# Shaping an antibody interface against NADH dehydrogenase 1 alpha subcomplex subunit 5

The starting design was an antibody Fv directed at NADH dehydrogenase [ubiquinone] 1 alpha subcomplex subunit 5, a component of mitochondrial complex I. All structures and outcomes here were computed from models of the interface, and none was measured.

Target: MAGLLKKTTGLVGLAVCESPHKRLRILYTKILHVVQQMPKSAAYRKYTEQITNEKLSMVKVESDVKKLEDQLQGGQIEEVILQAENELSWQEK

Starting design: VH: QVQLVQSGAEVKKPGSSVKVSCKASGYTINNYYLNWVRQAPGQGLEWMGRVLDGYDKIDYAEKFKKRVTITADKSTSTAYMELSSLRSEDTAVYYCARTDGLHLYLDYWGQGTLVTVSS VL: EIVLTQSPDFQSVTPKEKVTITCSANSAVYWIYWYQQKPDQSPKLWVHGANNLASGVPSRFSGSGSGTDFTLTINSLEAEDAATYYCHHNRRSTQTFGGGTKVEIK

The prefixes H: and L: mark the antibody's heavy and light chains, and unprefixed residues belong to the target. Numbering is sequential along each chain.

The Fv sat on a largely helical surface. In CDR-H3, H:L102 lay against Y28, I31, I51, K55 and E87, and H:H103 against Y44, Y47, T48 and I51, while H:D100 stood near the like-charged E87. From CDR-L1, L:W31 covered I51, K55, M58, L72 and Q73 and hydrogen-bonded to E54. CDR-H1 reached E79 and N86, and CDR-H2 the loop from L11 to L14.

Each design was compared with the parent sequence, the best found up to that point.

## 1. H:D56E/H:G101S/H:L102R

Changing H:D56E in CDR-H2 and H:G101S/H:L102R in CDR-H3 scored far below the parent sequence. No reliable pose emerged, so the new contacts were unknown. H:D56 and H:G101 had only grazed the target, whereas H:L102 had occupied a partly hydrophobic site beside K55. A long, positive arginine there was a plausible cause, though it was not tested alone.

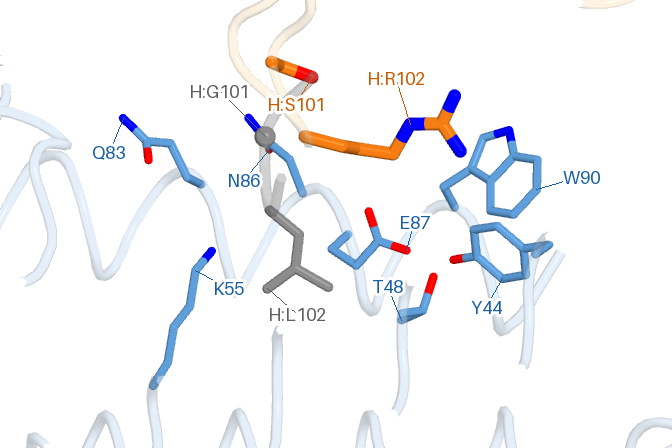
H:L102R and H:G101S with Y44, T48, K55, Q83, N86, E87 and W90; old side chains are gray, new ones orange and target residues blue. Only one of the repeated predictions is pictured each time, with dashes for its possible hydrogen bonds; the description keeps to bonds found in a majority of the models.

## 2. H:R98L/L:N90H

With H:R98L in CDR-H3 and L:N90H in CDR-L3, computed binding went down. The model again failed to place the antibody with confidence. L:N90 had made a backbone hydrogen bond to Q73, and H:R98 had no stable target contact. Either might have supported its loop's shape, but the contacts could not settle this.

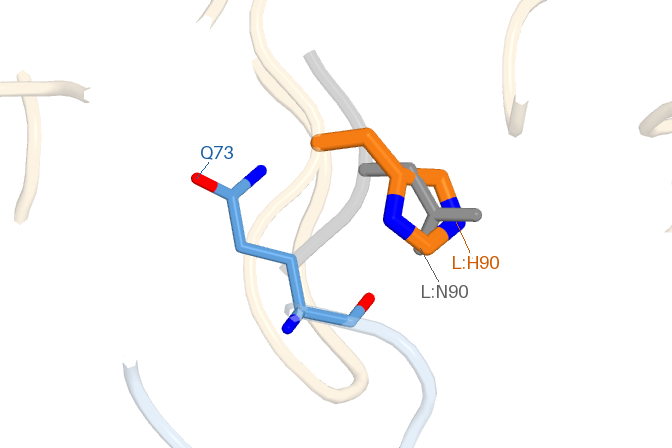
L:N90H beside Q73.

## 3. H:Y55R/L:W31Y/L:N52R

The combination H:Y55R/L:W31Y/L:N52R came out behind in the prediction. The smaller ring at L:31 kept I51, M58 and Q73 but lost K55, L72 and the hydrogen bond to E54. In CDR-H2, H:R55 gave up G13 and L14 for a backbone bond to V12. In CDR-L2, L:R52 left Y47 and formed a salt bridge with E54. The new polar links apparently did not repay the lost packing.

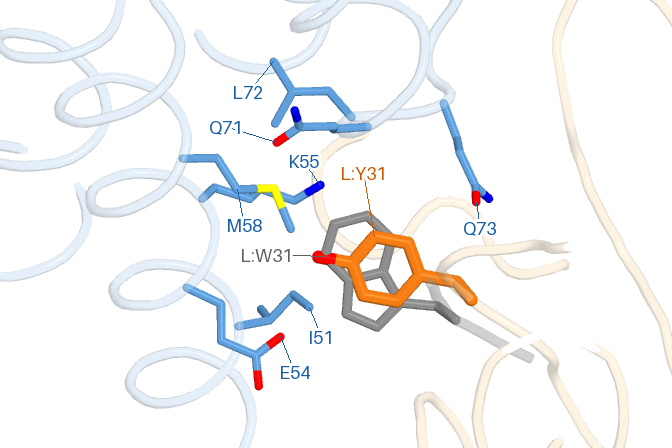
L:W31Y among I51, E54, K55, M58, L72 and Q73.

## 4. L:Y30Q/L:S55E

The predicted effect of L:Y30Q in CDR-L1 and L:S55E in CDR-L2 was positive. The glutamine lost the tyrosine's backbone bond to Q73 but rested against both Q71 and Q73, a polar patch that may suit a flexible amide. The glutamate reached further than serine, contacting A43 and hydrogen-bonding to its backbone. Both changes entered the parent sequence.

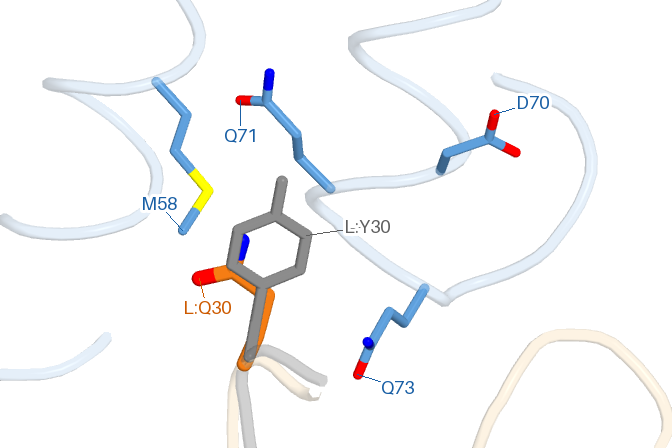
L:Y30Q with M58, D70, Q71 and Q73.

## 5. H:G101S/H:H103M/L:N52T

Together, H:G101S/H:H103M/L:N52T scored below the parent sequence. Methionine at H:103 kept some packing but lost Y44 and the hydrogen bond to T48. H:S101 gained a bond to E87, and L:T52 preserved the asparagine's contacts with Y47 and Q50. Nearby, H:Y32 let go of N86. Removing a hydrogen-bonding ring from H:103 was one possible cost.

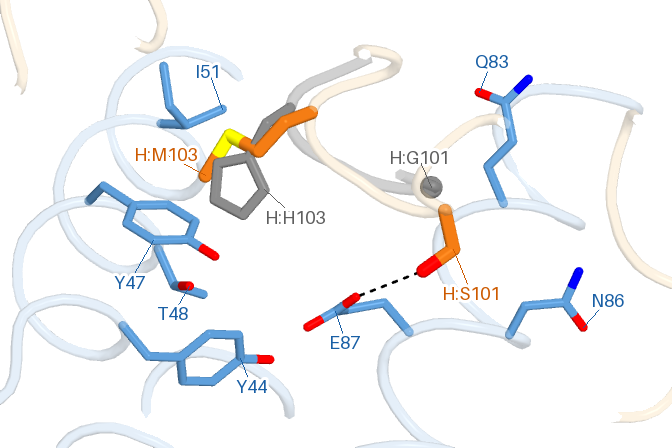
H:H103M and H:G101S with Y44, Y47, T48, I51, N86 and E87.

## 6. H:G101P/L:R92H

Introducing H:G101P in CDR-H3 and L:R92H in CDR-L3 left computed binding about level. Proline settled against Q83 and E87, which glycine had hardly reached. Histidine exchanged the arginine's salt bridge with D70 for hydrogen bonds to the backbone of Q73 and G75. Gains and losses may have balanced, and the parent sequence stayed as it was.

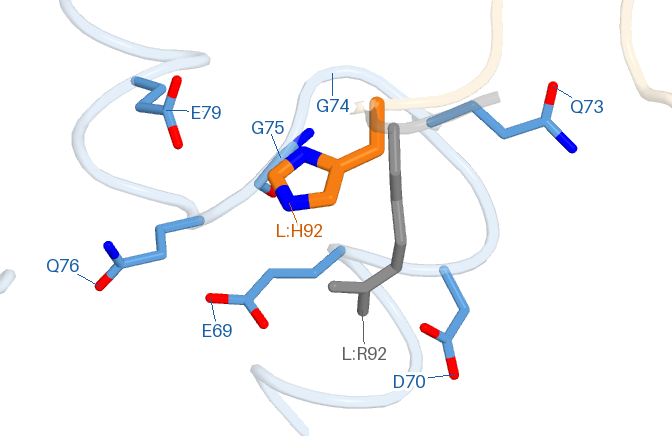
L:R92H near D70, Q73, G74 and G75.

## 7. H:N31G/H:Y105N/L:N51Q

The design with H:N31G/H:Y105N/L:N51Q came out ahead in the prediction. In CDR-L2, the longer L:Q51 formed a new hydrogen bond to Q50. In CDR-H1, glycine kept the backbone bond to N86, which needed no side chain, but lost the packing there. In CDR-H3, H:N105 gave up the tyrosine's contact with Y47. With several contacts lost, the interface did not readily explain the gain. All three changes were carried forward.

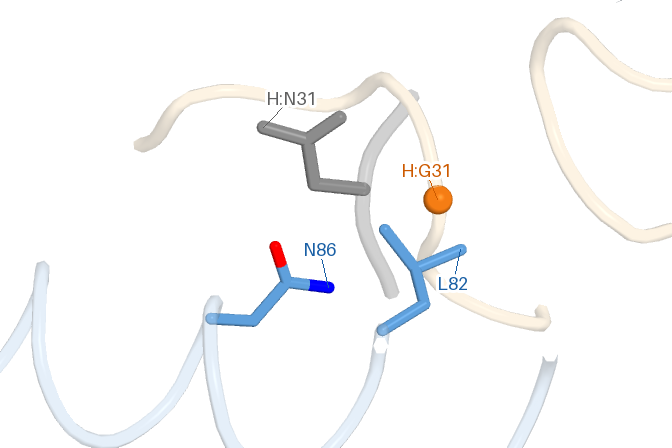
H:N31G beside L82 and N86.

## 8. H:G54K/H:G101A/L:R92Y

H:G54K/H:G101A/L:R92Y scored about even with the parent sequence and was not kept. Lysine at H:54 in CDR-H2 only brushed V12, as glycine had. H:A101 picked up N86 while H:Y32 lost it. L:Y92 replaced the D70 salt bridge with a hydrogen bond and leaned on G75, again suggesting that L:92 did not need a positive charge.

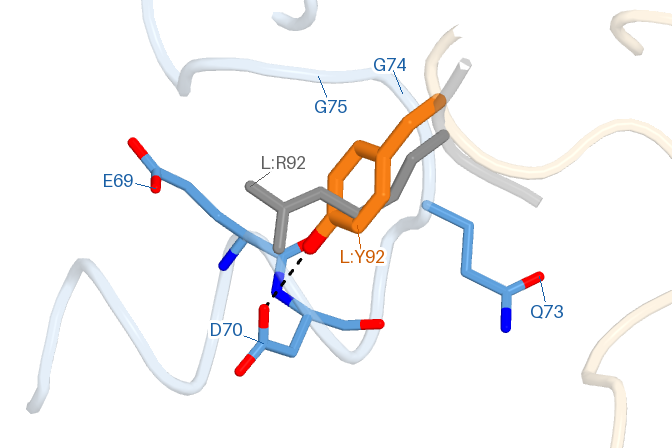
L:R92Y near D70, Q73, G74 and G75.

## 9. H:Y32R/H:D100N/L:Q51S

The predicted effect of H:Y32R/H:D100N/L:Q51S was roughly neutral. H:R32 formed a salt bridge with E87, and H:N100 turned a like-charge approach to E87 into a hydrogen bond. However, the short L:S51 lost the bond to Q50, and H:H103 lost its packing on T48. These losses may have offset the better charge pairing. The parent sequence was retained.

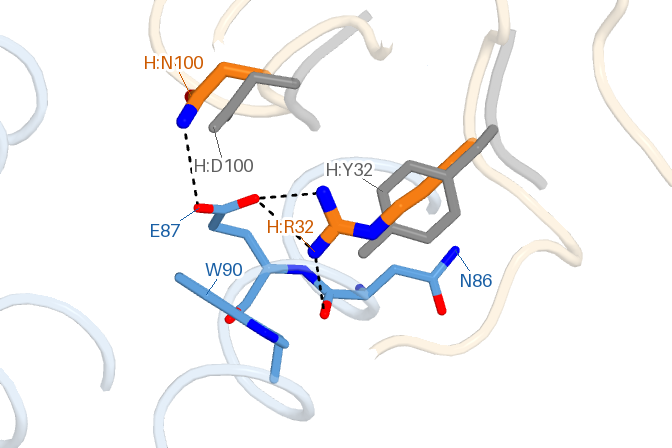
H:Y32R and H:D100N with N86, E87 and W90.

## 10. H:N30S/H:Y32H/H:Y55H

Computed binding held about steady with H:N30S/H:Y32H in CDR-H1 and H:Y55H in CDR-H2. H:S30 remained marginal to the interface, and H:H32 lay against N86 as tyrosine had. H:H55 kept L82 and traded G13 and L14 for hydrogen bonds to the V12 backbone. Smaller rings seemed tolerated at these sites, but none of the changes was adopted.

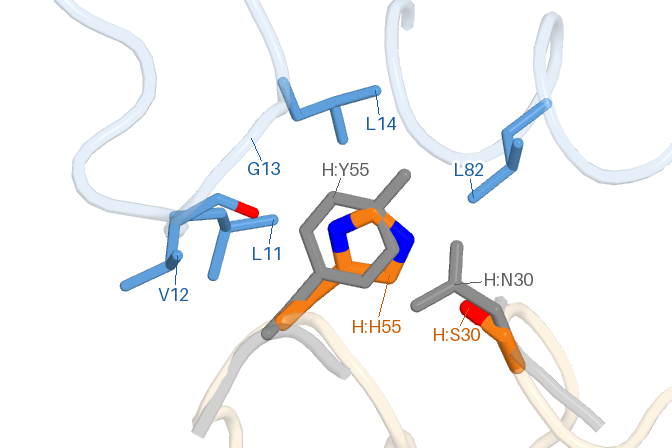
H:Y55H and H:N30S with L11, V12, G13, L14 and L82.

## 11. H:G101P/H:H103W/L:R92H

Combining H:G101P/H:H103W/L:R92H scored above the parent sequence. Tryptophan lost the histidine's contacts with T48 but lay against Y47 and I51 and hydrogen-bonded to the Y47 backbone. H:P101 rested on Q83, and L:H92 left D70 and Q73 for G74 and G75.

The proline and histidine had been neutral together in design 6. That pointed toward the tryptophan, with its broad ring and hydrogen-bond donor, although the parent sequence had since changed. All three were kept.

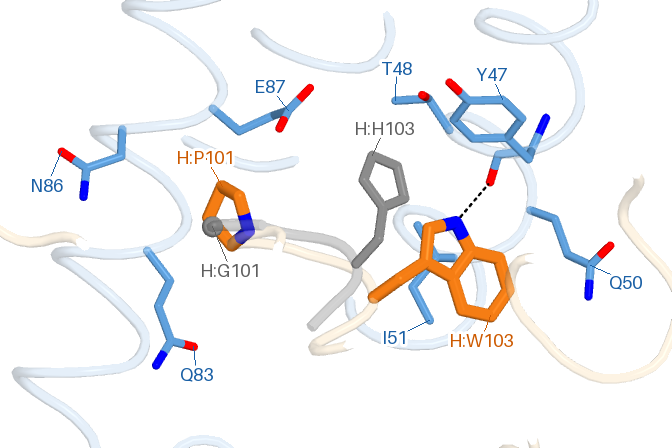
H:H103W and H:G101P with Y47, T48, Q50, I51, Q83 and E87.

## 12. H:D100H

On its own, H:D100H in CDR-H3 made computed binding go up. Aspartate had held a negative charge near E87. Histidine only skimmed Y47 and E87, while H:G31 gained a backbone bond to Q83. Relief of repulsion was a likely reason. Asparagine had removed the same charge in design 9 without a net gain, but other changes there could have masked one. H:H100 joined the parent sequence.

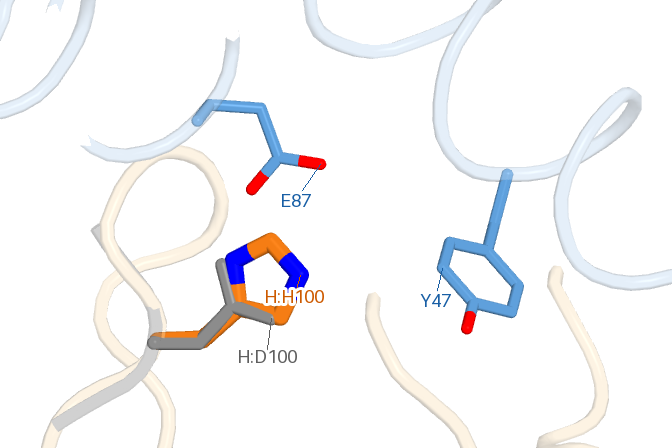
H:D100H with Y47 and E87.

## 13. H:G26E/L:E55K

The pair H:G26E in CDR-H1 and L:E55K in CDR-L2 had a negative predicted effect. H:E26 lost the glycine's faint contact with W90. L:K55 only grazed A43, whereas glutamate had also brushed Y44 and Y47. Elsewhere, the H:G31 bond to Q83 and the L:W31 contact with L72 disappeared, though H:Y32 and H:P101 gained contacts. Such peripheral changes may have acted indirectly, by shifting the fit.

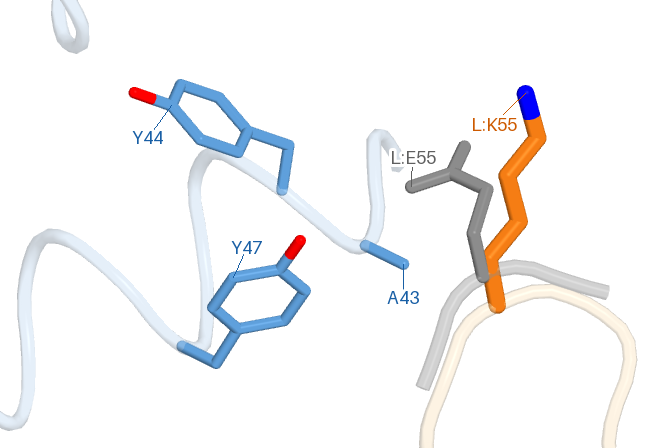
L:E55K near A43, Y44 and Y47.

## 14. L:Q30Y

Restoring the original tyrosine with L:Q30Y came out behind in the prediction. The ring pressed on M58 and Q71, which glutamine had only lightly touched, yet across the interface H:G31 lost its bond to Q83. The extra bulk may have altered how the Fv sat. This single change supported the glutamine from design 4 and showed that more local contact need not help.

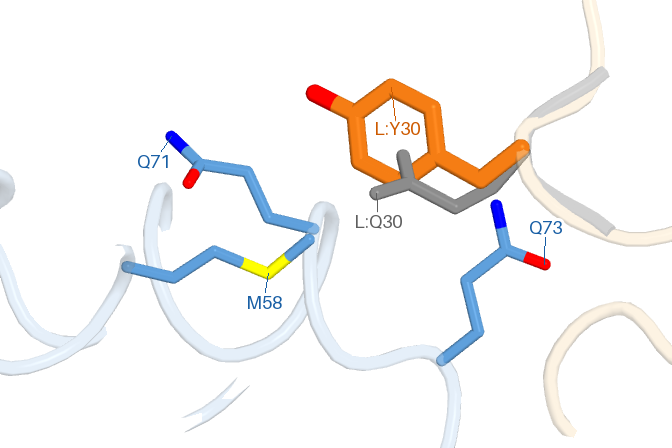
L:Q30Y with M58, Q71 and Q73.

## 15. H:H100D/L:W31D/L:H92Y

Computed binding went down sharply with H:H100D/L:W31D/L:H92Y. Aspartate at L:31 held none of the tryptophan's contacts with I51, M58, L72 or E54. H:D100 restored the like charge beside E87, undoing design 12, and L:Y92 scarcely reached Q73. Uncovering a hydrophobic patch and putting acids near two target glutamates probably compounded the damage.

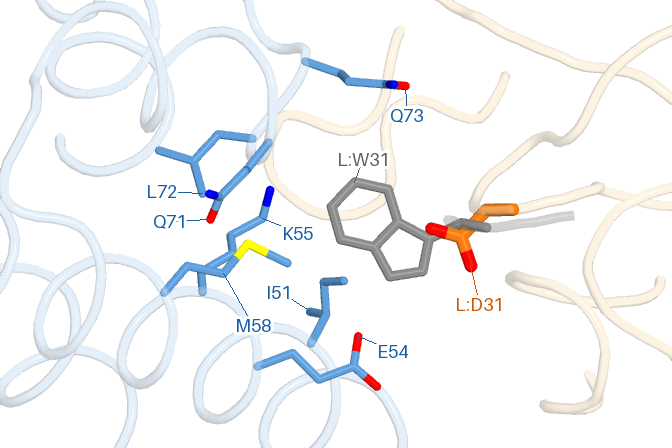
L:W31D among I51, E54, K55, M58 and L72.

## 16. H:G26D/L:E55Q/L:H92I

H:G26D/L:E55Q/L:H92I scored below the parent sequence. L:Q55 and L:I92 made firmer contact with A43 and Q73 respectively, while H:D26 lost touch with W90 and the H:G31 bond to Q83 vanished again. The local contacts did not explain the drop. As in design 13, an acid at H:26 came with loss of L:E55, so their effects could not be separated.

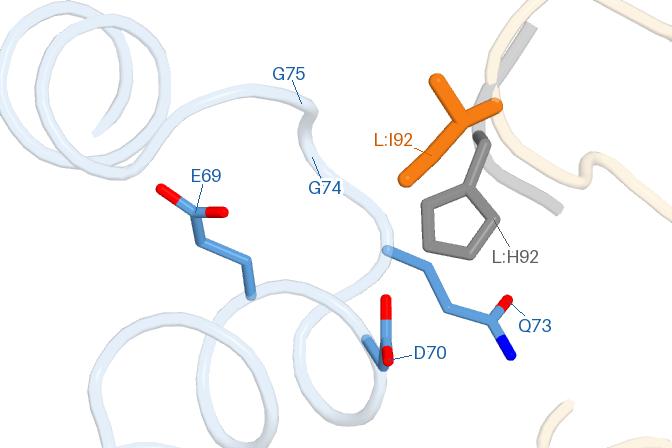
L:H92I near E69, D70, Q73, G74 and G75.

## The resulting design and what the target favors

Design 12 was the best overall, scoring far above the start with a confidently modelled interface. It carried H:N31G/H:D100H/H:G101P/H:H103W/H:Y105N and L:Y30Q/L:N51Q/L:S55E/L:R92H.

Final design: VH: QVQLVQSGAEVKKPGSSVKVSCKASGYTINGYYLNWVRQAPGQGLEWMGRVLDGYDKIDYAEKFKKRVTITADKSTSTAYMELSSLRSEDTAVYYCARTHPLWLNLDYWGQGTLVTVSS VL: EIVLTQSPDFQSVTPKEKVTITCSANSAVQWIYWYQQKPDQSPKLWVHGAQNLAEGVPSRFSGSGSGTDFTLTINSLEAEDAATYYCHHNRHSTQTFGGGTKVEIK

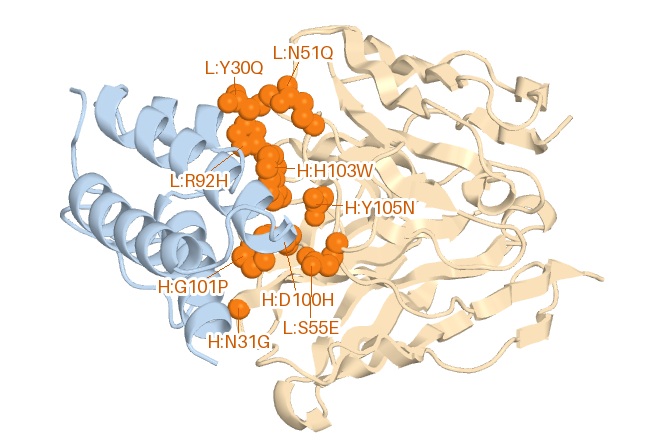
The whole final complex, with the target pale blue, the binder pale orange and side chains that differ from the start as orange spheres.

The predictions favored hydrophobic cover of the helical face around Y47, I51 and M58. Leucine at H:102 and tryptophans at H:103 and L:31 supplied it, with each indole also making a hydrogen bond. Around this core, L:H48 and L:N52 held Y47, L:N52 bonded to Q50, H:Y33 to E79, and the H:G31 backbone to Q83 and N86. H:Y55 and H:K57 covered the loop from L11 to L14.

Single changes gave the clearest preferences: histidine over aspartate at H:100, next to E87, and glutamine over tyrosine at L:30. Glycine at H:26 and glutamate at L:55 were favored only jointly. H:32, H:101 and L:92 appeared more permissive, and designs that added salt bridges brought no net gain.

The predictions argued against an acid beside E87 and, on evidence from combined changes, against charge at H:102 or anything smaller than tryptophan at L:31.